The target was a WXG100 family type VII secretion target from Micromonospora.

Target sequence: MARNPYTTAIINNLGIDAANLRNLAETHGFDSPIGQCADMIQSTIWEMQSAERAANDAVNKIREAAEQQAGNLTGTAGTYDASWLTTYAQRANEANQKITAGIERLTTFKRLLDVLLTNA

Starting binder: SDDELRKEFRELIKRAKPAVRKAGREELVDILEDLSERLDDDEDSSELAVEAVGALGVIAEAVNAEDMKEFFEQAADLAFAVYKAQRRS

Predicted starting complex, target first:
Amino acid sequence: MARNPYTTAIINNLGIDAANLRNLAETHGFDSPIGQCADMIQSTIWEMQSAERAANDAVNKIREAAEQQAGNLTGTAGTYDASWLTTYAQRANEANQKITAGIERLTTFKRLLDVLLTNA
Amino acid sequence: SDDELRKEFRELIKRAKPAVRKAGREELVDILEDLSERLDDDEDSSELAVEAVGALGVIAEAVNAEDMKEFFEQAADLAFAVYKAQRRS
């Protein structure tokens, strides 16, 4: 099972009970405002988990490229093409942007959910 | 342009606030106000447009007012226009 510690920390910091989102949708109806809001929170969490994994993969690729460069300088590794570093850096940046947008979305939708639950 | 689309999105949300206020939902008006202000400051409006459409959709269902459906549909059209504009950059 993949673990997403950064996304999990954000969820906890925002007070989102992720395990209860399905129950909220089932209890109030999937087409209700509460159900729709819970679904948007769940979907945003999935997007952030995917972005977190993409960021980690890009960082690992950058580390591997740096290790190969060091090996080339000592003559212990094969040919290295540094052009891929730009690609990995861009992937990491795009993933971080998705995570940042996800945090803002979760903040808005959690606030919305709390308002809806208070008025229910 | 992105600046014009962002301003149109902000003005649409601003016009939606009276309908939400008329329904007696001031706490939802506050959320719309915060979104409108962020649209002025945010350089990446495609992600904020997705957030704004989602929020308007939920709020439209919660207040169940005929003019809120119109604002939600207009927001969706603007979000699509933002998406197309960003394909060019």
């Amino acid at each position: 099972m993949a673990r997403n510690p950064y996304t999990t920390a954000i969820i906890n910091n925002l007070g989102i009970d992720a395990a209860n989102l399905r129950n909220l949708a089932e209890t109030h109806g999937f087409d209700s405002p509460i159900g729709q809001c819970a679904d948007m929170i769940q979907s945003t969490i999935w997007e952030m988990q995917s972005a977190e994994r993409a960021a980690n993969d890009a960082v690992n690729k950058i580390r591997e490229a740096a290790e190969q460069q060091a090996g080339n300088l000592t003559g212990t590794a094969g040919t290295y093409d540094a052009s891929w570093l730009t690609t990995y850096a861009q992937r990491a940046n795009e993933a971080n942007q998705k995570i940042t947008a996800g945090i803002e979305r979760l903040t808005t939708f959690k606030r919305l959910l709390d308002v809806l639950l208070t008025n229910a | 342009s992105d600046d014009e689309l962002r301003k149109e999105f902000r003005e649409l949300i601003k016009r939606a606030k009276p309908a939400v206020r008329k329904a007696g939902r001031e706490e939802l008006v506050d959320i719309l106000e915060d979104l409108s202000e962020r649209l002025d400051d945010d350089e990446d409006s495609s992600e904020l447009a997705v957030e704004a459409v989602g929020a308007l959709g939920v709020i439209a269902e919660a207040v169940n007012a005929e003019d809120m459906k119109e604002f939600f549909e207009q927001a969706a059209d603007l979000a699509f226009a933002v998406y197309k504009a960003q394909r060019r950059s």

All structures and effects on binding were computed rather than measured, so they may be mistaken.

Carrying E to K at position 61, the design was predicted to be a stronger binder than the starting template. In the binder's third helix, glutamate had rested against target P33, and lysine kept that contact while also reaching Q36. Its longer, flexible side chain may have suited this patch better. The variant became the template.

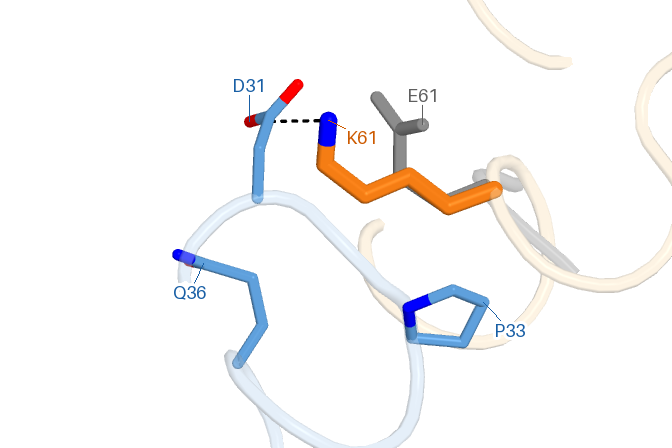
E to K at position 61, with the old side chain gray, the new one orange, and target D31, P33 and Q36 blue. Dashes in these pictures mark polar contacts in a single prediction; a bond that most other predictions lack is treated as absent in the text.

The variant with R to V at position 25 was expected to bind far less avidly than the template. Both side chains touched target N119 from a binder loop, so the contacts did not explain the drop.

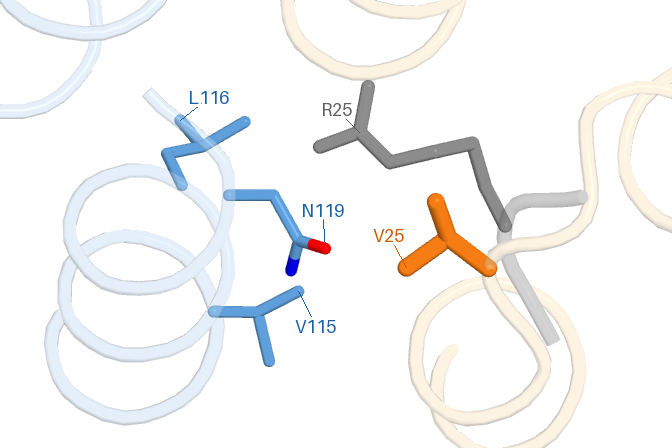
R to V at position 25, with target V115, L116 and N119.

The predicted outcome of D to E at position 3, V to I at position 58 and K to L at position 61 was a less stable complex. Position 3, in the first helix, had no lasting target contact either way. In the third helix, I58 exchanged target M40 for F109, L61 kept target P33 but lost Q36, and binder I59 came away from target L112. Any of these losses could have mattered, but no mutation was isolated.

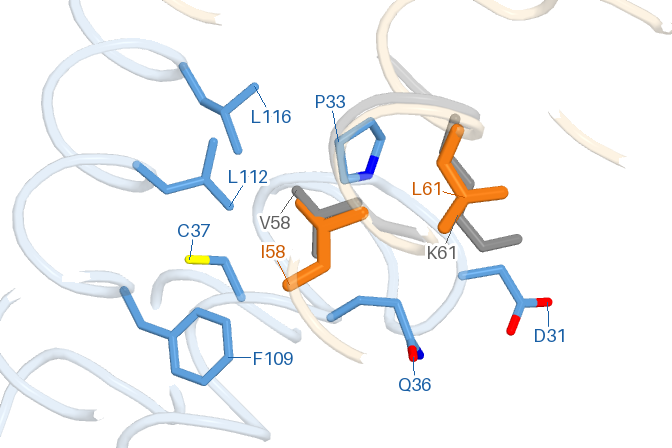
V to I at position 58 and K to L at position 61, with target P33, Q36, C37, F109 and L112.

What A to L at position 62 did was sharply reduce predicted binding. The third-helix alanine had sat against target P33, whereas the leucine variant could not be placed reliably on the target. There may have been room for little more than a methyl group.

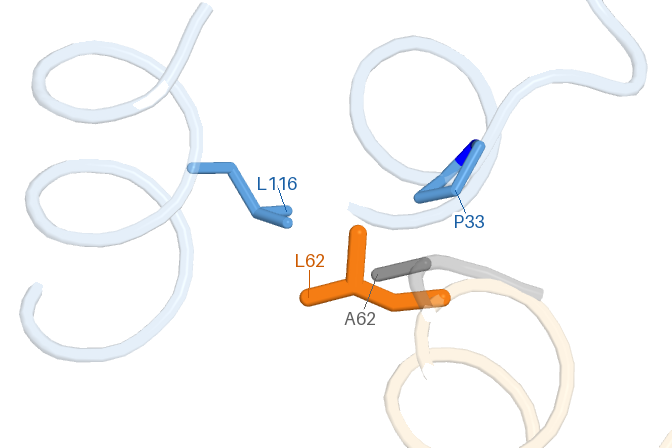
A to L at position 62, with target P33 and L116.

With E to V at position 27, the design was expected to be a much weaker binder than the template. Glutamate in the second helix had lain against target V115, and valine left the binding arrangement uncertain. Although valine might seem a match for a hydrophobic neighbor, it is shorter, uncharged and less favorable in a helix.

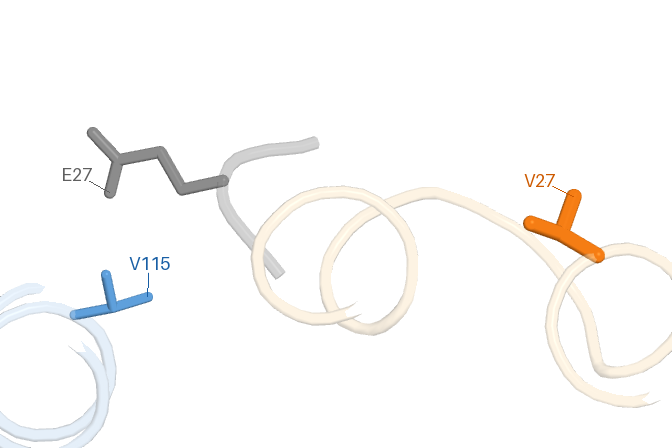
E to V at position 27, overlaid on the template's pose beside target V115.

The variant with K to Y at position 61 was predicted to bind less avidly than the template. Tyrosine met target P33 and Q36 just as lysine had, so reaching both was apparently not enough. Lysine's charge or flexibility may have supplied something the rigid ring could not.

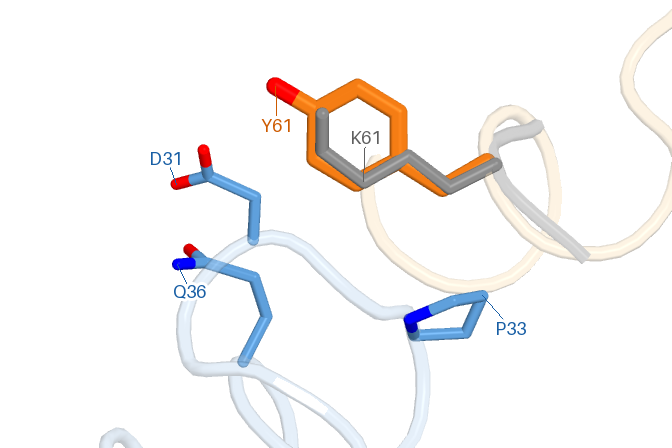
K to Y at position 61, with target D31, P33 and Q36.

The computed outcome of E to Y at position 27 was a greatly destabilized complex. Tyrosine kept the contact with target V115 and added N119, but neighboring binder L28 lost its hold on that valine. The ring may have disturbed the local fit, and the earlier valine result also suggested a preference for glutamate here.

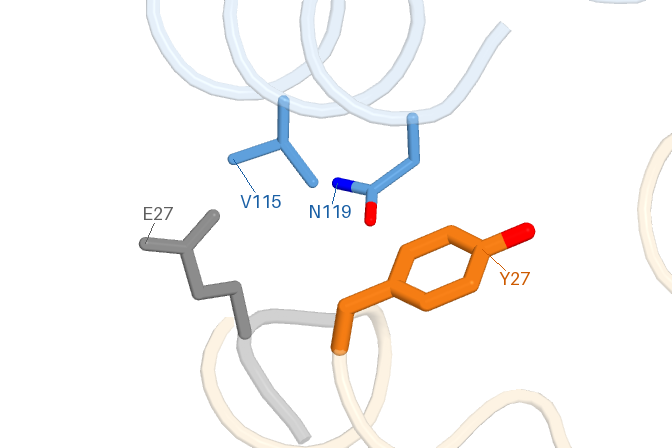
E to Y at position 27, with target V115 and N119.

Mutating I to Y at position 59 cut predicted binding severely. Isoleucine in the third helix had made a hydrophobic contact with target L112, and with tyrosine no dependable bound structure emerged. A bulky ring with a polar tip probably fitted poorly against that leucine.

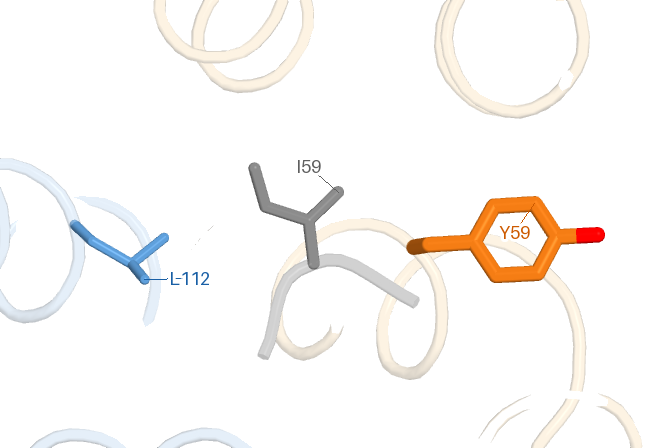
I to Y at position 59, with target L112.

Carrying D to E at position 41, G to D at position 54 and F to R at position 80, the design was predicted to bind more strongly than the template. Positions 41 and 80, in the second and fourth helices, made no persistent target contact before or after. In the third helix, G54 had only grazed target M40, whereas D54 lay against M40 and F109 and formed a salt bridge with target R105. Binder A55 also gained contact with target F109.

Aspartate thus put a negative charge beside an arginine, where glycine had offered no side chain. This was a plausible source of the gain, although it was never tested alone. All three mutations passed into the new template.

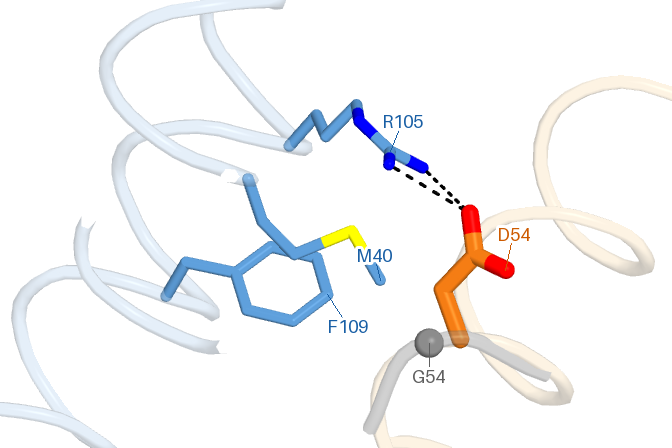
G to D at position 54, with target M40, R105 and F109.

The variant combining E to G at position 27, L to F at position 28 and V to I at position 58 was expected to bind less avidly than this template. G27 nearly lost touch with target V115, while F28 beside it kept V115 and added target L112 and L116. Binder V58 had contacted target P33, C37 and L112, and isoleucine added Q36, M40 and F109. Broader contact was therefore no guarantee of improvement. Glycine may have loosened the second helix, or the larger side chains may have crowded the interface.

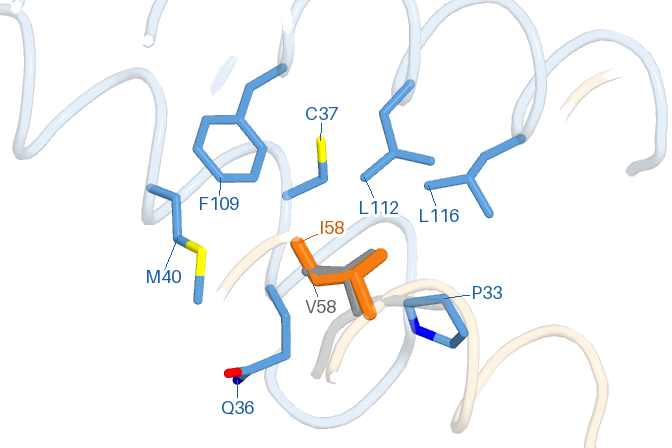
V to I at position 58, with target P33, Q36, C37, M40, F109 and L112.

The modelled outcome of E to K at position 51 was a far less stable complex. From the third helix, glutamate had leaned on target R105 and T108 and hydrogen-bonded to the threonine. The lysine variant had no trustworthy placement. Reversing the charge removed a hydrogen-bond acceptor and probably introduced repulsion from target R105.

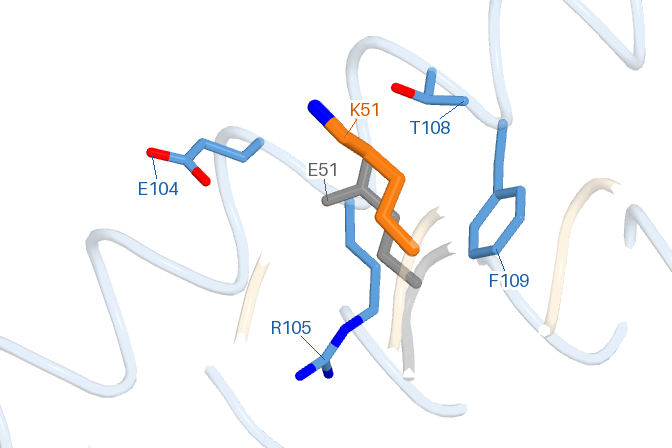
E to K at position 51, with target E104, R105, T108 and F109.

What D to I at position 30 did was greatly reduce expected binding. This second-helix aspartate had only brushed target R111, yet with isoleucine the binder's position became uncertain. So faint a contact hardly explained the result, though longer-range attraction to the arginine may have contributed.

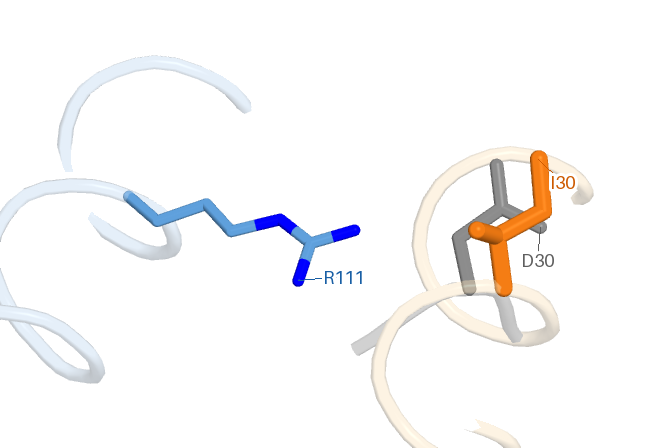
D to I at position 30, overlaid on the template's pose beside target R111.

With E to D at position 27, L to H at position 28 and E to A at position 47, the design was modelled as a far weaker binder than the template. Binder E27 and L28 had both touched target V115, and E47 in the third helix had touched target A101. No reliable complex was obtained for the variant. Shorter side chains and a polar replacement for leucine could have weakened both patches, but their effects could not be separated.

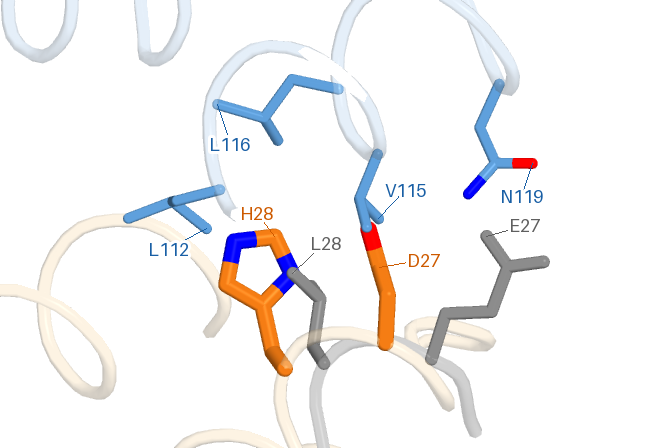
E to D at position 27 and L to H at position 28, overlaid on the template's pose with target L112, V115, L116 and N119.

The variant with D to M at position 54, K to D at position 61 and A to V at position 62 was predicted to bind much less avidly than the template. M54 kept target M40 but gave up F109 and the salt bridge to R105. In the template, K61 had hydrogen-bonded to the backbone of target D31 and rested on P33 and Q36. The shorter aspartate lost that bond and merely skimmed the other two residues.

Binder V62 kept target P33 and added L116, and binder Y83 reached target M40. These hydrophobic additions apparently did not make up for the lost polar interactions, and valine may itself have been too large.

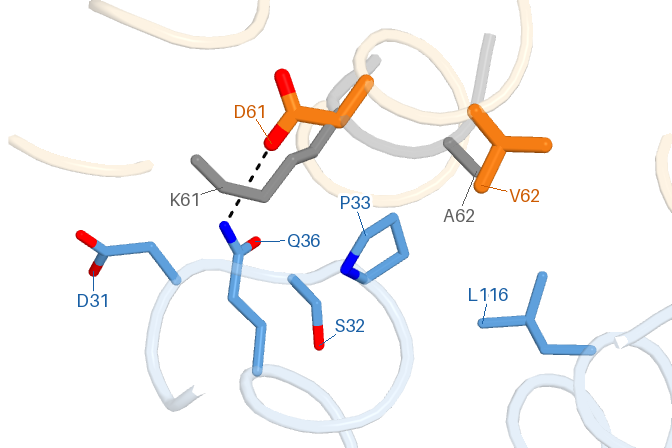
K to D at position 61 and A to V at position 62, with target D31, P33, Q36 and L116.

The predicted outcome of A to R at position 62 was severe destabilization of the complex. Where alanine had fitted against target P33, arginine left no well-defined binding arrangement. Since hydrophobic leucine had fared similarly, size seemed a likelier cause than charge.

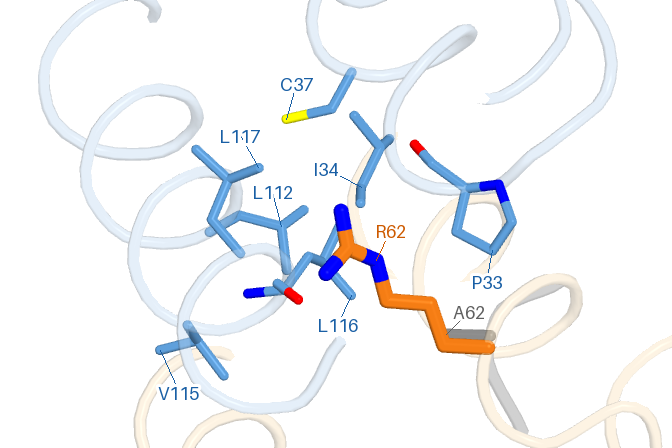
A to R at position 62, overlaid on the template's pose with target P33, I34, C37, L112 and L116.

Together, D to P at position 30, D to N at position 54 and A to L at position 62 lowered predicted binding steeply. The template's D30 had lightly touched target R111, its D54 had paired with target R105, and its A62 had met target P33. The variant could not be positioned with confidence. Proline can disrupt a helix and asparagine cannot form a salt bridge, but L62 had already been very costly alone, so the share of the other two was unknown.

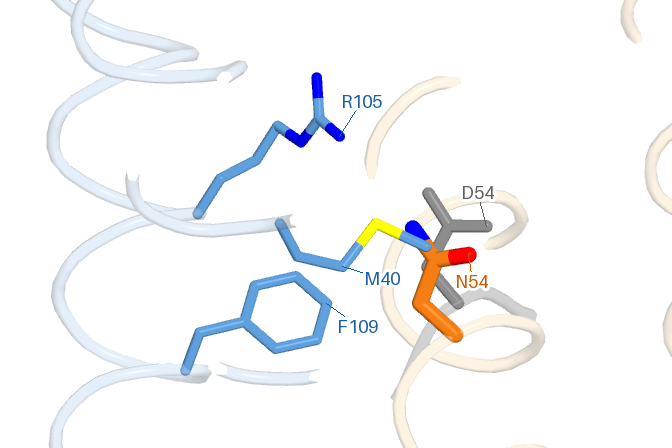
D to N at position 54, with target M40, R105 and F109.

The best design overall carried D to E at position 41, G to D at position 54, E to K at position 61 and F to R at position 80. It was predicted to bind far better than the starting binder, with a confidently modelled interface.

Final binder: SDDELRKEFRELIKRAKPAVRKAGREELVDILEDLSERLDEDEDSSELAVEAVDALGVIAKAVNAEDMKEFFEQAADLARAVYKAQRRS

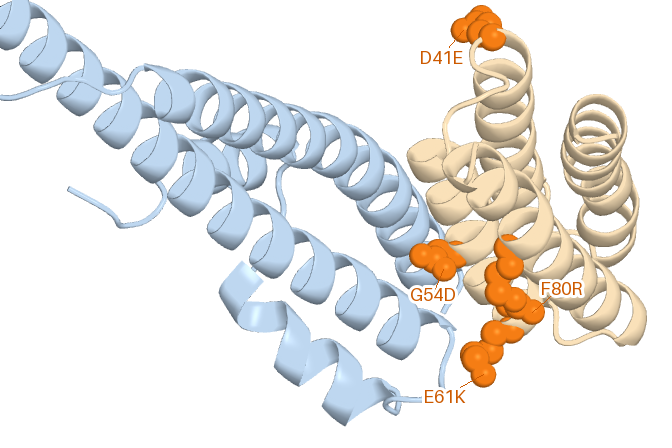
The final complex, with the target pale blue, the binder pale orange and the side chains that differ from the start as orange spheres.

The predictions favored a binder whose second and third helices combined complementary charges with closely fitting nonpolar side chains. At the target's charged patch, this meant acidic binder residues at positions 51 and 54 beside target R105, with E51 hydrogen-bonded to target T108. Binder R38, which was never varied, paired with target E104 and also bonded to T108. At position 61, lysine was the preferred residue among those tried, reaching target P33, Q36 and the D31 backbone.

The favored nonpolar contacts came from aliphatic binder residues: L28 on target V115, I31 on target R111 and L112, A55 on target F109, V58 on target P33, C37 and L112, I59 on target L112, and a small A62 on target P33. The predictions also favored keeping binder R25, E27 and D30, despite their modest contacts. They disfavored bulky residues at position 62, tyrosine at positions 27, 59 or 61, and charge reversal at position 51, and gave no support to enlarging side chains simply to touch more of the target.